Designing a minibinder against CheW

How can a small protein grip a surface where greasy side chains, charges and exposed backbone lie side by side? That is the problem posed by this site on the chemotaxis protein CheW from a Leptospiraceae bacterium. The site is built mostly from strands, with a short helical stretch and a loop at its margins, and any polar group covered there needs a partner in place of the water it loses.

The target sequence is MTRSQYLTFHLGSEDYGIEILNVKEIIQYSGVTNVPRTPDYVLGVINLRGNVVPVLDLLNLFGEDHIRQTKRTCIIIVEIEDAGEAMQAGLIVDEVDEVIGLGPDEIEKAPSFGSGTRTRFIKAMGKLGERFIILLDLTRIIAPDELHVFKDEGGGD

The starting binder, 88 residues long, is EEVRVFRVPREARVELRLDVDENHLTADYDAAADPDEFVERVKREARKMNLSEEARREVERRLREGLEEFKREGGKDVVRFIIVRIPR

Folding the sequences together gives this model.
């Protein structure tokens, strides 16, 4: 069977992955426009070809300090379909790494135990050799009600 | 099928990568290298991805766009391109 492909990236002290099918663009971070009355983890917005896209600080969402920007800092533009509507967001990350393939034998269920805000956003753990990669649940990250003001039109265009 | 081409900023590396399989290709461009030679090298390696002719043209177009942007930004050292075949 075909292996699922993941884009891997560094964020804080850990390696993360998201399904490549949901990745639309990767751009170098060059700032955001601040928007009042958004959740703290919303760093701001960017104009992506006429669309307003929220940029999410995943470290802050996970209950940690805000990400520190460097020359390697990227925004990963992701899109999911939720209830027939396209949901788009930017994820600010420390450094994009590579694409890997993971088969079922290399993916383990996320622990059901534990504390901390991060665990509810984890879909699974990937294991590639000695590397562990935290696989994120994009729907839980970018489809909360408070982000609906930024949603885009569905795939009719 | 669809292809997606991502340009990733990188710090200088001791060893430049060029990895390919049927689903993706990773290629590092050294700012000192001839961009046309790089593009032709990536195109040759991308044949291992079994892309349609339309997808191959898209890869070249996006690759050249990315190199132009890298140069406009005053690019130094290395930039990484990640090319992914999306089967569905």
């Amino acid at each position: 069977m075909t292996r699922s492909q993941y884009l891997t990236f560094h964020l804080g002290s850990e390696d993360y992955g998201i399904e490549i099918l949901n990745v639309k663009e990767i751009i170098q971070y060059s700032g955001v426009t601040n928007v009042p009355r958004t959740p703290d983890y919303v760093l701001g917005v960017i104009n992506l070809r006429g669309n307003v896209v929220p940029v999410l600080d995943l470290l802050n969402l996970f209950g940690e300090d805000h990400i520190r920007q460097t020359k390697r800092t990227c925004i990963i533009i992701v899109e999911i379909e939720d209830a027939g509507e396209a949901m788009q967001a930017g994820l600010i990350v420390d450094e994009v790494d590579e694409v890997i393939g993971l088969g079922p034998d290399e993916i383990e269920k996320a622990p059901s135990f534990g504390s901390g805000t991060r665990t509810r956003f984890i879909k699974a753990m990937g294991k590639l050799g000695e590397r562990f990669i935290i696989l994120l649940d994009l729907t839980r990250i970018i489809a909360p009600d408070e982000l609906h003001v930024f949603k885009d039109e569905g795939g009719g265009d | 099928e669809e292809v997606r081409v991502f340009r990733v900023p990188r710090e200088a590396r001791v060893e430049l990568r060029l990895d390919v399989d049927e689903n993706h290709l990773t290629a590092d461009y050294d700012a000192a290298a001839d961009p046309d030679e790089f593009v032709e090298r990536v195109k040759r390696e991308a044949r291992k991805m079994n892309l349609s002719e339309e997808a191959r043209r898209e890869v070249e177009r996006r690759l050249r766009e990315g190199l132009e942007e890298f140069k406009r930004e005053g690019g130094k050292d290395v930039v990484r391109f990640i090319i992914v075949r999306i089967p569905r």

All structures here are computed rather than measured, and each change in binding reflects how a structure prediction model rates the variant's interface. Every round makes one or more replacements in the template, the best binder so far. Residues belong to the binder unless marked as the target's.

Round 1 tries R4E/F6V/R13Y. On the binder's first strand, Arg4 hydrogen bonds to the backbone of target Ile20, Leu21 and Val23, while Phe6 rests on target Ile20, Val23, Glu25 and Ile26. Arg13, in a loop, forms a salt bridge with target Glu95. According to the structural model, the combination greatly decreases binding. No reliable complex emerges. Lost hydrogen bond donors, a smaller hydrophobic side chain and a missing charge could each contribute.

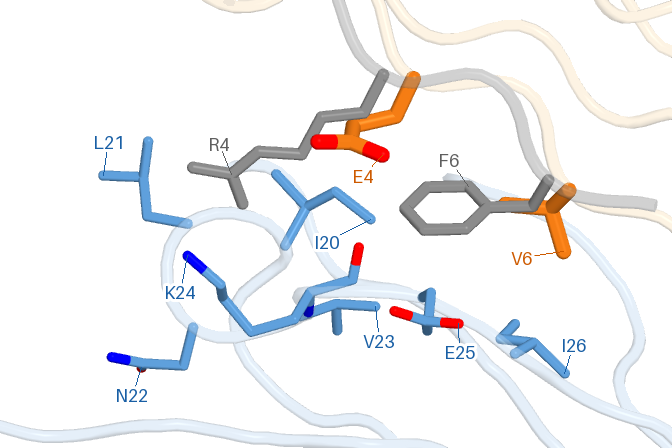
F6V and R4E beside target residues Ile20 to Ile26, with old side chains in gray, new ones in orange and the target in blue. These views use one predicted model apiece and draw its polar contacts as dashes; the text follows the consensus of the predictions, so the two can differ.

Round 2 tries F6W/R13L/R17N, changing the same Phe6 and Arg13 along with loop residue Arg17, which pairs with target Glu98. Relative to the template, this is predicted to be a poorer binder. Its placement is too uncertain for contacts to be read. Tryptophan may not fit where phenylalanine does, but the simultaneous removal of positive charges facing target glutamates could matter as much.

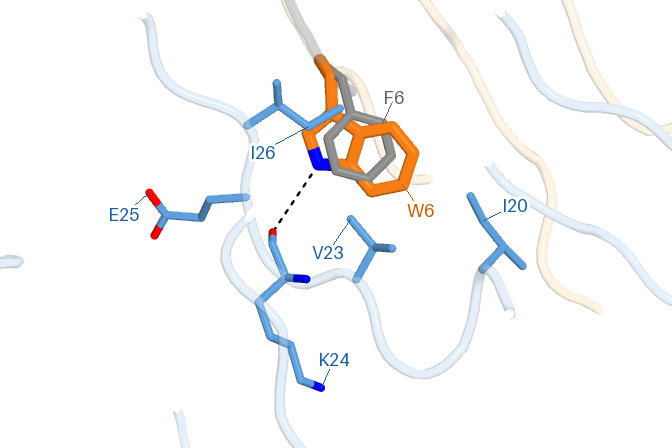
F6W with target Ile20 and Val23 to Ile26.

Round 3 concerns loop residue Glu11, which lies against target Arg72 and forms a salt bridge with it. Consider E11A, which tends to improve predicted binding, and so enters the template. Ala11 has no consistent partner. Elsewhere, Ile82 gains contact with target Glu98 and Arg10 loses its hydrogen bond to the backbone of target Val96. These shifts do not clearly explain the gain, though an exposed salt bridge may barely repay the cost of desolvating and ordering its partners.

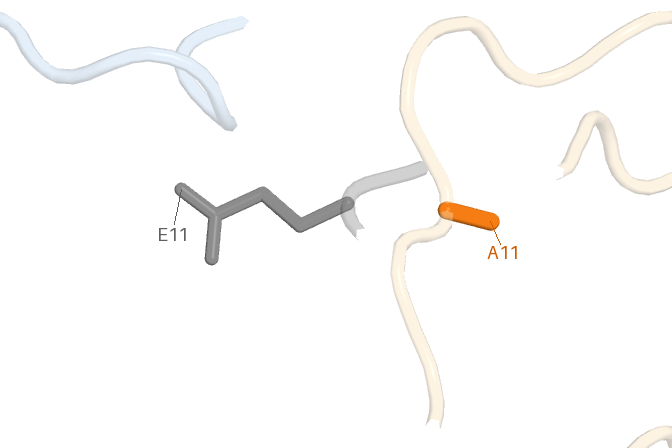
E11A, with the old binder laid onto the new pose.

Round 4 tries R4P/R10Q/A12Y. In the current template, Arg4 bonds to the backbone of target Ile20 and Val23 and leans on target Leu21. Arg10, on the same strand, lies against target Gln28 and Lys71, and loop residue Ala12 grazes target Arg72. For this variant, the predicted affinity declines. Pro4 and Gln10 keep no lasting contacts, and Tyr12 only brushes the same arginine. Proline also suits strands poorly, but the individual effects cannot be separated.

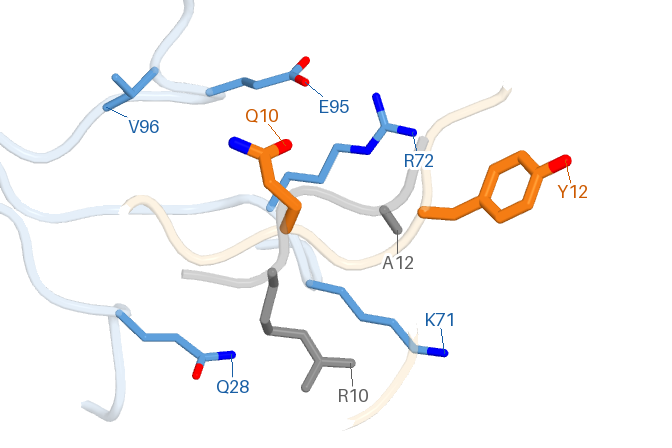
R10Q and A12Y near target Gln28, Lys71, Arg72, Glu95 and Val96.

Round 5 tries A12P/V79L/V84L. Ala12 grazes target Arg72, while on the fourth strand Val79 has no regular partner and Val84 touches target Val99. There is reason to expect that these replacements make binding weaker. The binder docks differently, with Leu84 on target Ile26 and neither Pro12 nor Leu79 engaged. Extra bulk or a stiffer loop may disfavor the original arrangement.

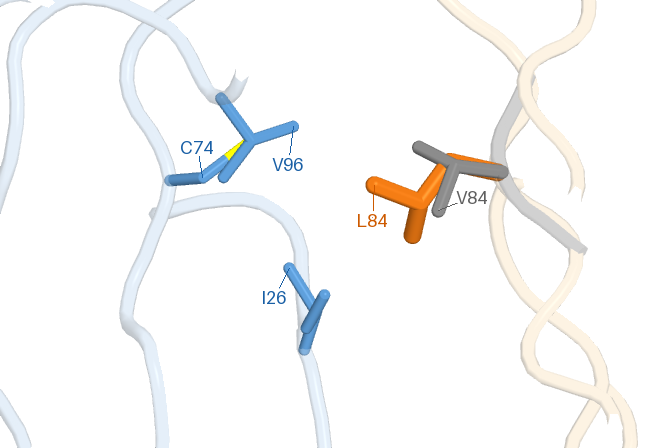
V84L with target Ile26, Cys74 and Val96, the old binder laid onto the new pose.

Round 6 tries R17K/K76E/I86V, all in loops. Arg17 pairs with target Glu98, Lys76 has no steady contact, and Ile86 rests on target Leu21. According to the structural model, the set increases binding, and all three are carried forward. Lys17 preserves the salt bridge, Glu76 stays unengaged, and Val86 only skims the leucine. Ala11 now meets target Arg72 and His24 bonds to the backbone of target Val99, although Arg4 loses its bond to target Ile20 and some other packing lapses. The benefit may come from a small reseating of the binder, and no one replacement can claim it.

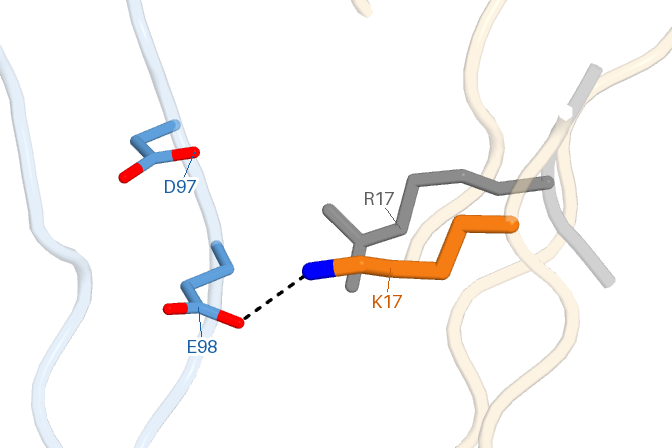
R17K with target Asp97 and Glu98.

Round 7 tries R4F/F6Y/R10Y. Arg4 now bonds to the backbone of target Leu21 and Val23, and Phe6 covers target Ile20, Val23, Glu25 and Ile26. Arg10 pairs with target Glu95 and bonds to the backbone of target Val96. Relative to the template, the variant is a far poorer binder in the model. Phe4 hardly reaches target Leu21, Tyr6 hydrogen bonds to the backbone of target Ile20 and Val23, and Tyr10 lies on target Gln28, Lys71 and Arg72. Arg80 also loses its salt bridge to target Asp97. The new aromatic contacts apparently cannot make up for the lost polar ones.

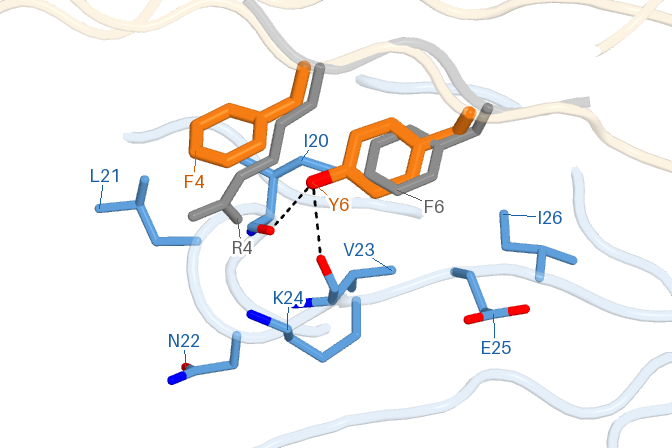
F6Y and R4F beside target residues Ile20 to Ile26.

Round 8 changes only Arg4, which reaches the backbone of target Leu21 and Val23 despite the like charge of target Lys24 nearby. Consider R4Y, which tends to worsen predicted binding. Tyr4 finds no stable contact, and the salt bridges from Arg10 to target Glu95 and from Arg80 to target Asp97 disappear. Arginine's flexible, donor-rich side chain probably suits these backbone carbonyls in a way that a rigid ring with a single hydroxyl does not.

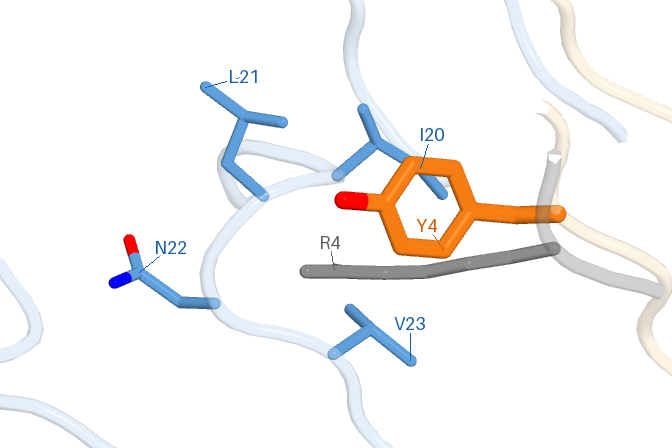
R4Y with target residues Ile20 to Val23.

Round 9 tries A11Y, where the alanine sits against target Arg72. For this variant, the computed affinity falls. Tyr11 hydrogen bonds to target Gln28 and lies along target Lys71 and Arg72, but His24 loses its bond to the backbone of target Val99. Since alanine outperforms both glutamate and tyrosine here, a large side chain may secure local contacts at the expense of the overall fit.

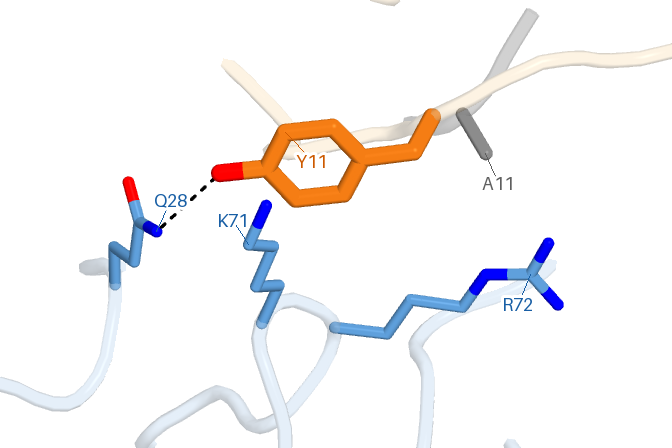
A11Y with target Gln28, Lys71 and Arg72.

Round 10 tries V8N on the first strand, where the valine nestles against target Ile26 and Val96. There is reason to expect that this makes binding weaker. Asn8 still touches target Val96 and bonds to its backbone, but no longer meets target Ile26. The hydrogen bond seems too little compensation for putting an amide into a hydrophobic spot.

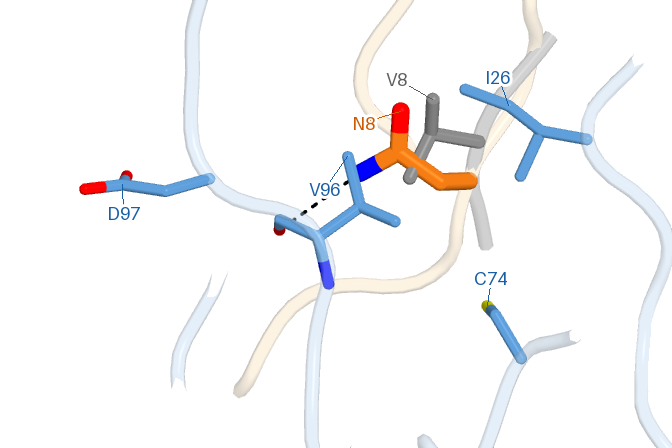
V8N with target Ile26, Cys74, Val96 and Asp97.

Round 11 tries R4S, again replacing the arginine that bonds to the backbone of target Leu21 and Val23. According to the structural model, it decreases binding. Ser4 makes no persistent contact. Although serine can donate a hydrogen bond, it is probably too short to span the gap.

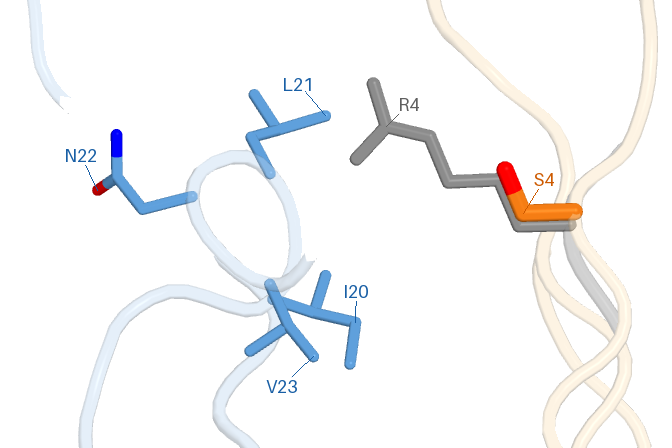
R4S with target residues Ile20 to Val23.

Round 12 tries R4V/R7F/H24M. Arg4 holds the same backbone groups, Arg7 on the first strand grazes target Ile26, and His24 on the third strand both touches target Val99 and bonds to its backbone. Relative to the template, this is expected to be a much poorer binder. The model cannot place it with confidence. Nonpolar side chains at positions 4 and 24 would forfeit hydrogen bonds in separate parts of the site, though the blame cannot be divided.

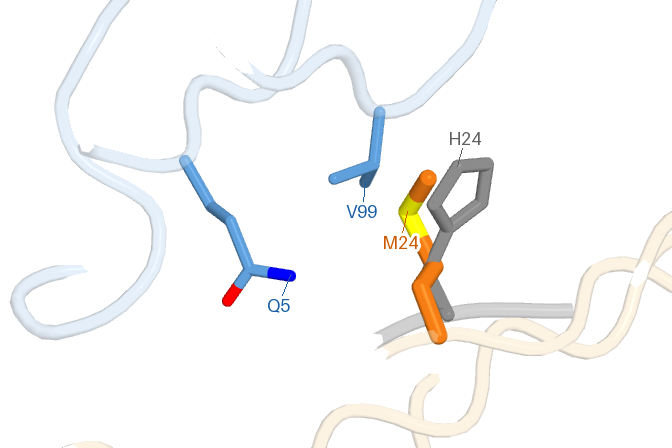
H24M with target Gln5 and Val99.

Round 13 concerns Arg80 on the fourth strand, which has both a salt bridge to target Asp97 and a hydrogen bond to its backbone. Consider R80K, which tends to worsen predicted binding sharply. Lys80 keeps the backbone bond but not the salt bridge, and Pro9 and Ala11 come away from target Cys74 and Arg72, respectively. Charge alone appears insufficient, perhaps because arginine's broad guanidinium can engage backbone and carboxylate together.

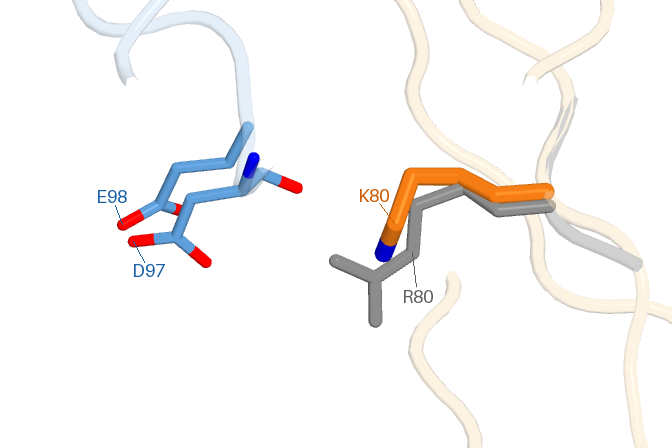
R80K with target Asp97 and Glu98.

Round 14 tries I82V, farther along that strand, where the isoleucine lies across target Glu98 and Val99. For this variant, the modelled affinity declines. Val82 reaches only the valine. Removing a single carbon likely leaves this part of the interface underfilled.

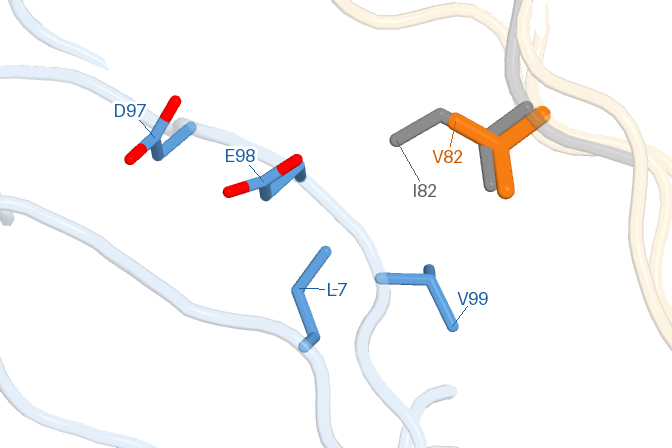
I82V with target Leu7, Asp97, Glu98 and Val99.

Round 15 tries R10Y by itself, replacing the arginine that pairs with target Glu95 and bonds to the backbone of target Val96. There is reason to expect weaker binding. Tyr10 merely brushes the glutamate, and Arg13 ends up near the like charge of target Arg72. This acidic stretch of the target seems to prefer a positively charged donor.

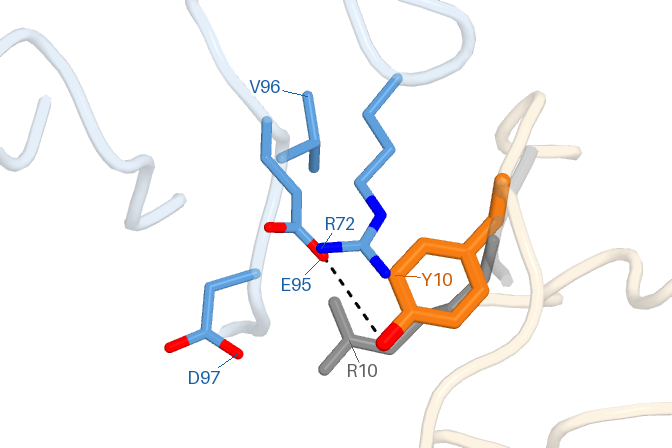
R10Y with target Arg72, Glu95, Val96 and Asp97.

Round 16 tries T26I on the third strand, where the threonine has no consistent contact with the target. According to the structural model, it increases binding, and it joins the template. Binder Ile26 settles against target Glu98 and Val99, the same residues that Ile82 covers. Asp19 no longer sits near the like charge of target Glu98, and Pro9 gains target Arg72, while Phe6 lets go of target Ile20. Isoleucine keeps threonine's strand-friendly branching and probably helps by extending the hydrophobic cover.

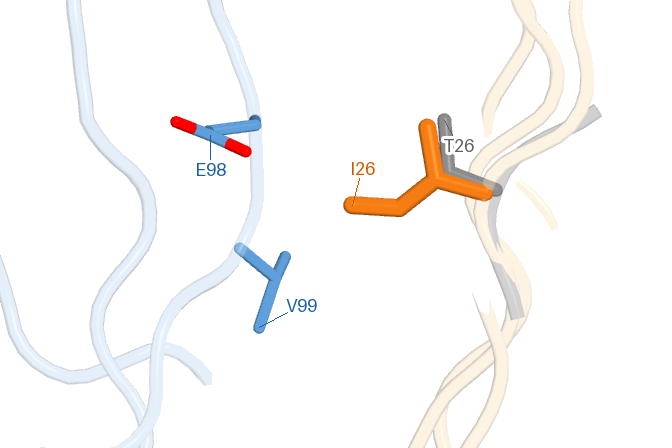
T26I with target Glu98 and Val99.

Round 17 tries R4Q, with Arg4 still bonded to the backbone of target Leu21 and Val23. Relative to the template, the replacement makes a far poorer predicted binder. Gln4 only skims target Ile20 and Val23, Arg10 loses a salt bridge to target Asp97, and Asp19 is again close to target Glu98. Even a fairly long, neutral donor seems unable to match arginine's reach and bonding geometry.

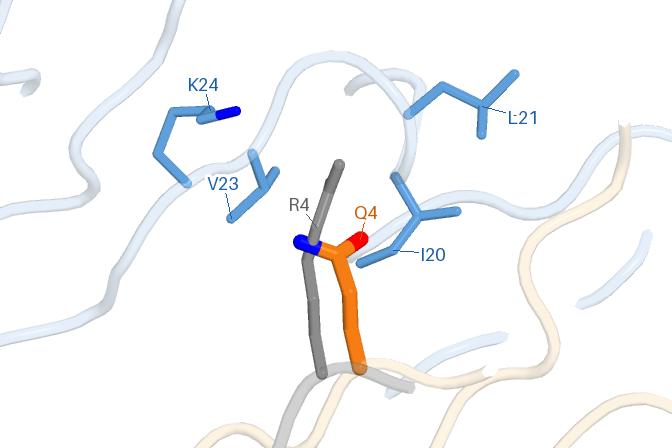
R4Q with target Ile20, Leu21, Val23 and Lys24.

Round 18 concerns Val84, which in this template rests on target Ile20. Consider V84M, which tends to worsen predicted binding by a wide margin. Met84 touches more of the target, spanning Gln5, Ile20 and Val99, but Asn23 loses target Gln5, Pro9 loses target Arg72, and Asp19 approaches target Glu98. The longer side chain may act as a wedge, which would also fit the changed docking of the variant containing V84L.

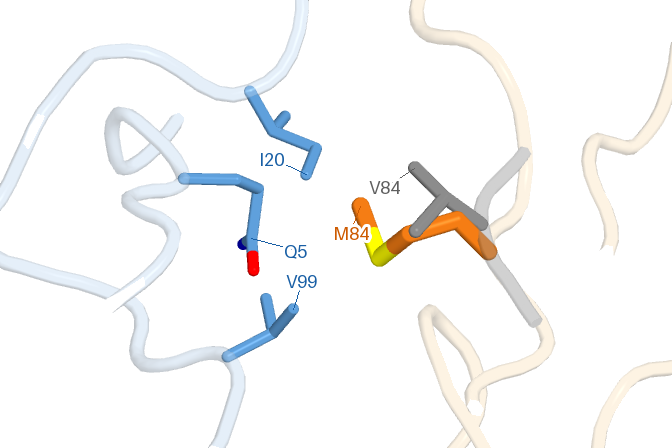
V84M with target Gln5, Ile20 and Val99.

The best design overall is the template from round 16, carrying E11A/R17K/T26I/K76E/I86V. Its interface is modelled with confidence, and it is predicted to bind far better than the starting design.

Its sequence is EEVRVFRVPRAARVELKLDVDENHLIADYDAAADPDEFVERVKREARKMNLSEEARREVERRLREGLEEFKREGGEDVVRFIIVRVPR

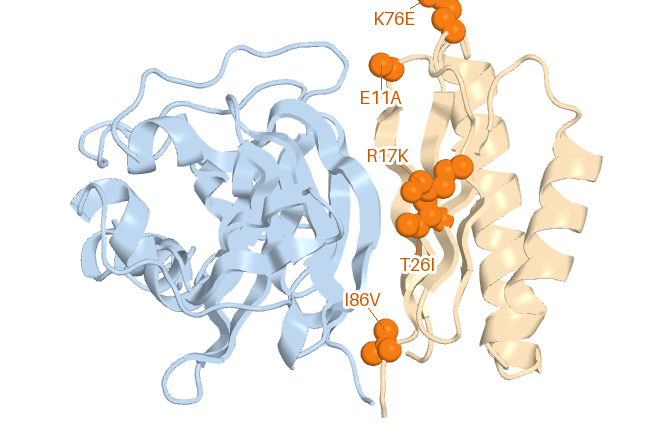
The whole final complex, with the target in pale blue, the binder in pale orange and side chains that differ from the start as orange spheres.

For this target, the predictions favor arginines that engage the exposed backbone: Arg4 at target Leu21 and Val23, Arg10 at target Val96 with salt bridges to target Glu95 and Asp97, and Arg80 at both the backbone and carboxylate of target Asp97. Lysine serves at position 17, opposite target Glu98, but not at position 80. His24 adds hydrogen bonds to target Gln5 and the backbone of target Val99, although it was never varied alone.

Between these polar anchors, the predictions favor hydrophobic side chains of closely matched size: Val8 against target Ile26 and Val96, isoleucines at binder positions 26 and 82 over target Glu98 and Val99, and Val84 on target Ile20. Phe6 covers target Val23 to Ile26, though its replacements were only tried in combination. Position 11 does best with a small alanine. The changes to avoid are replacing the anchoring arginines, making position 8 polar, shortening position 82 and adding bulk at 11 or 84, even when the new side chain gains contacts of its own.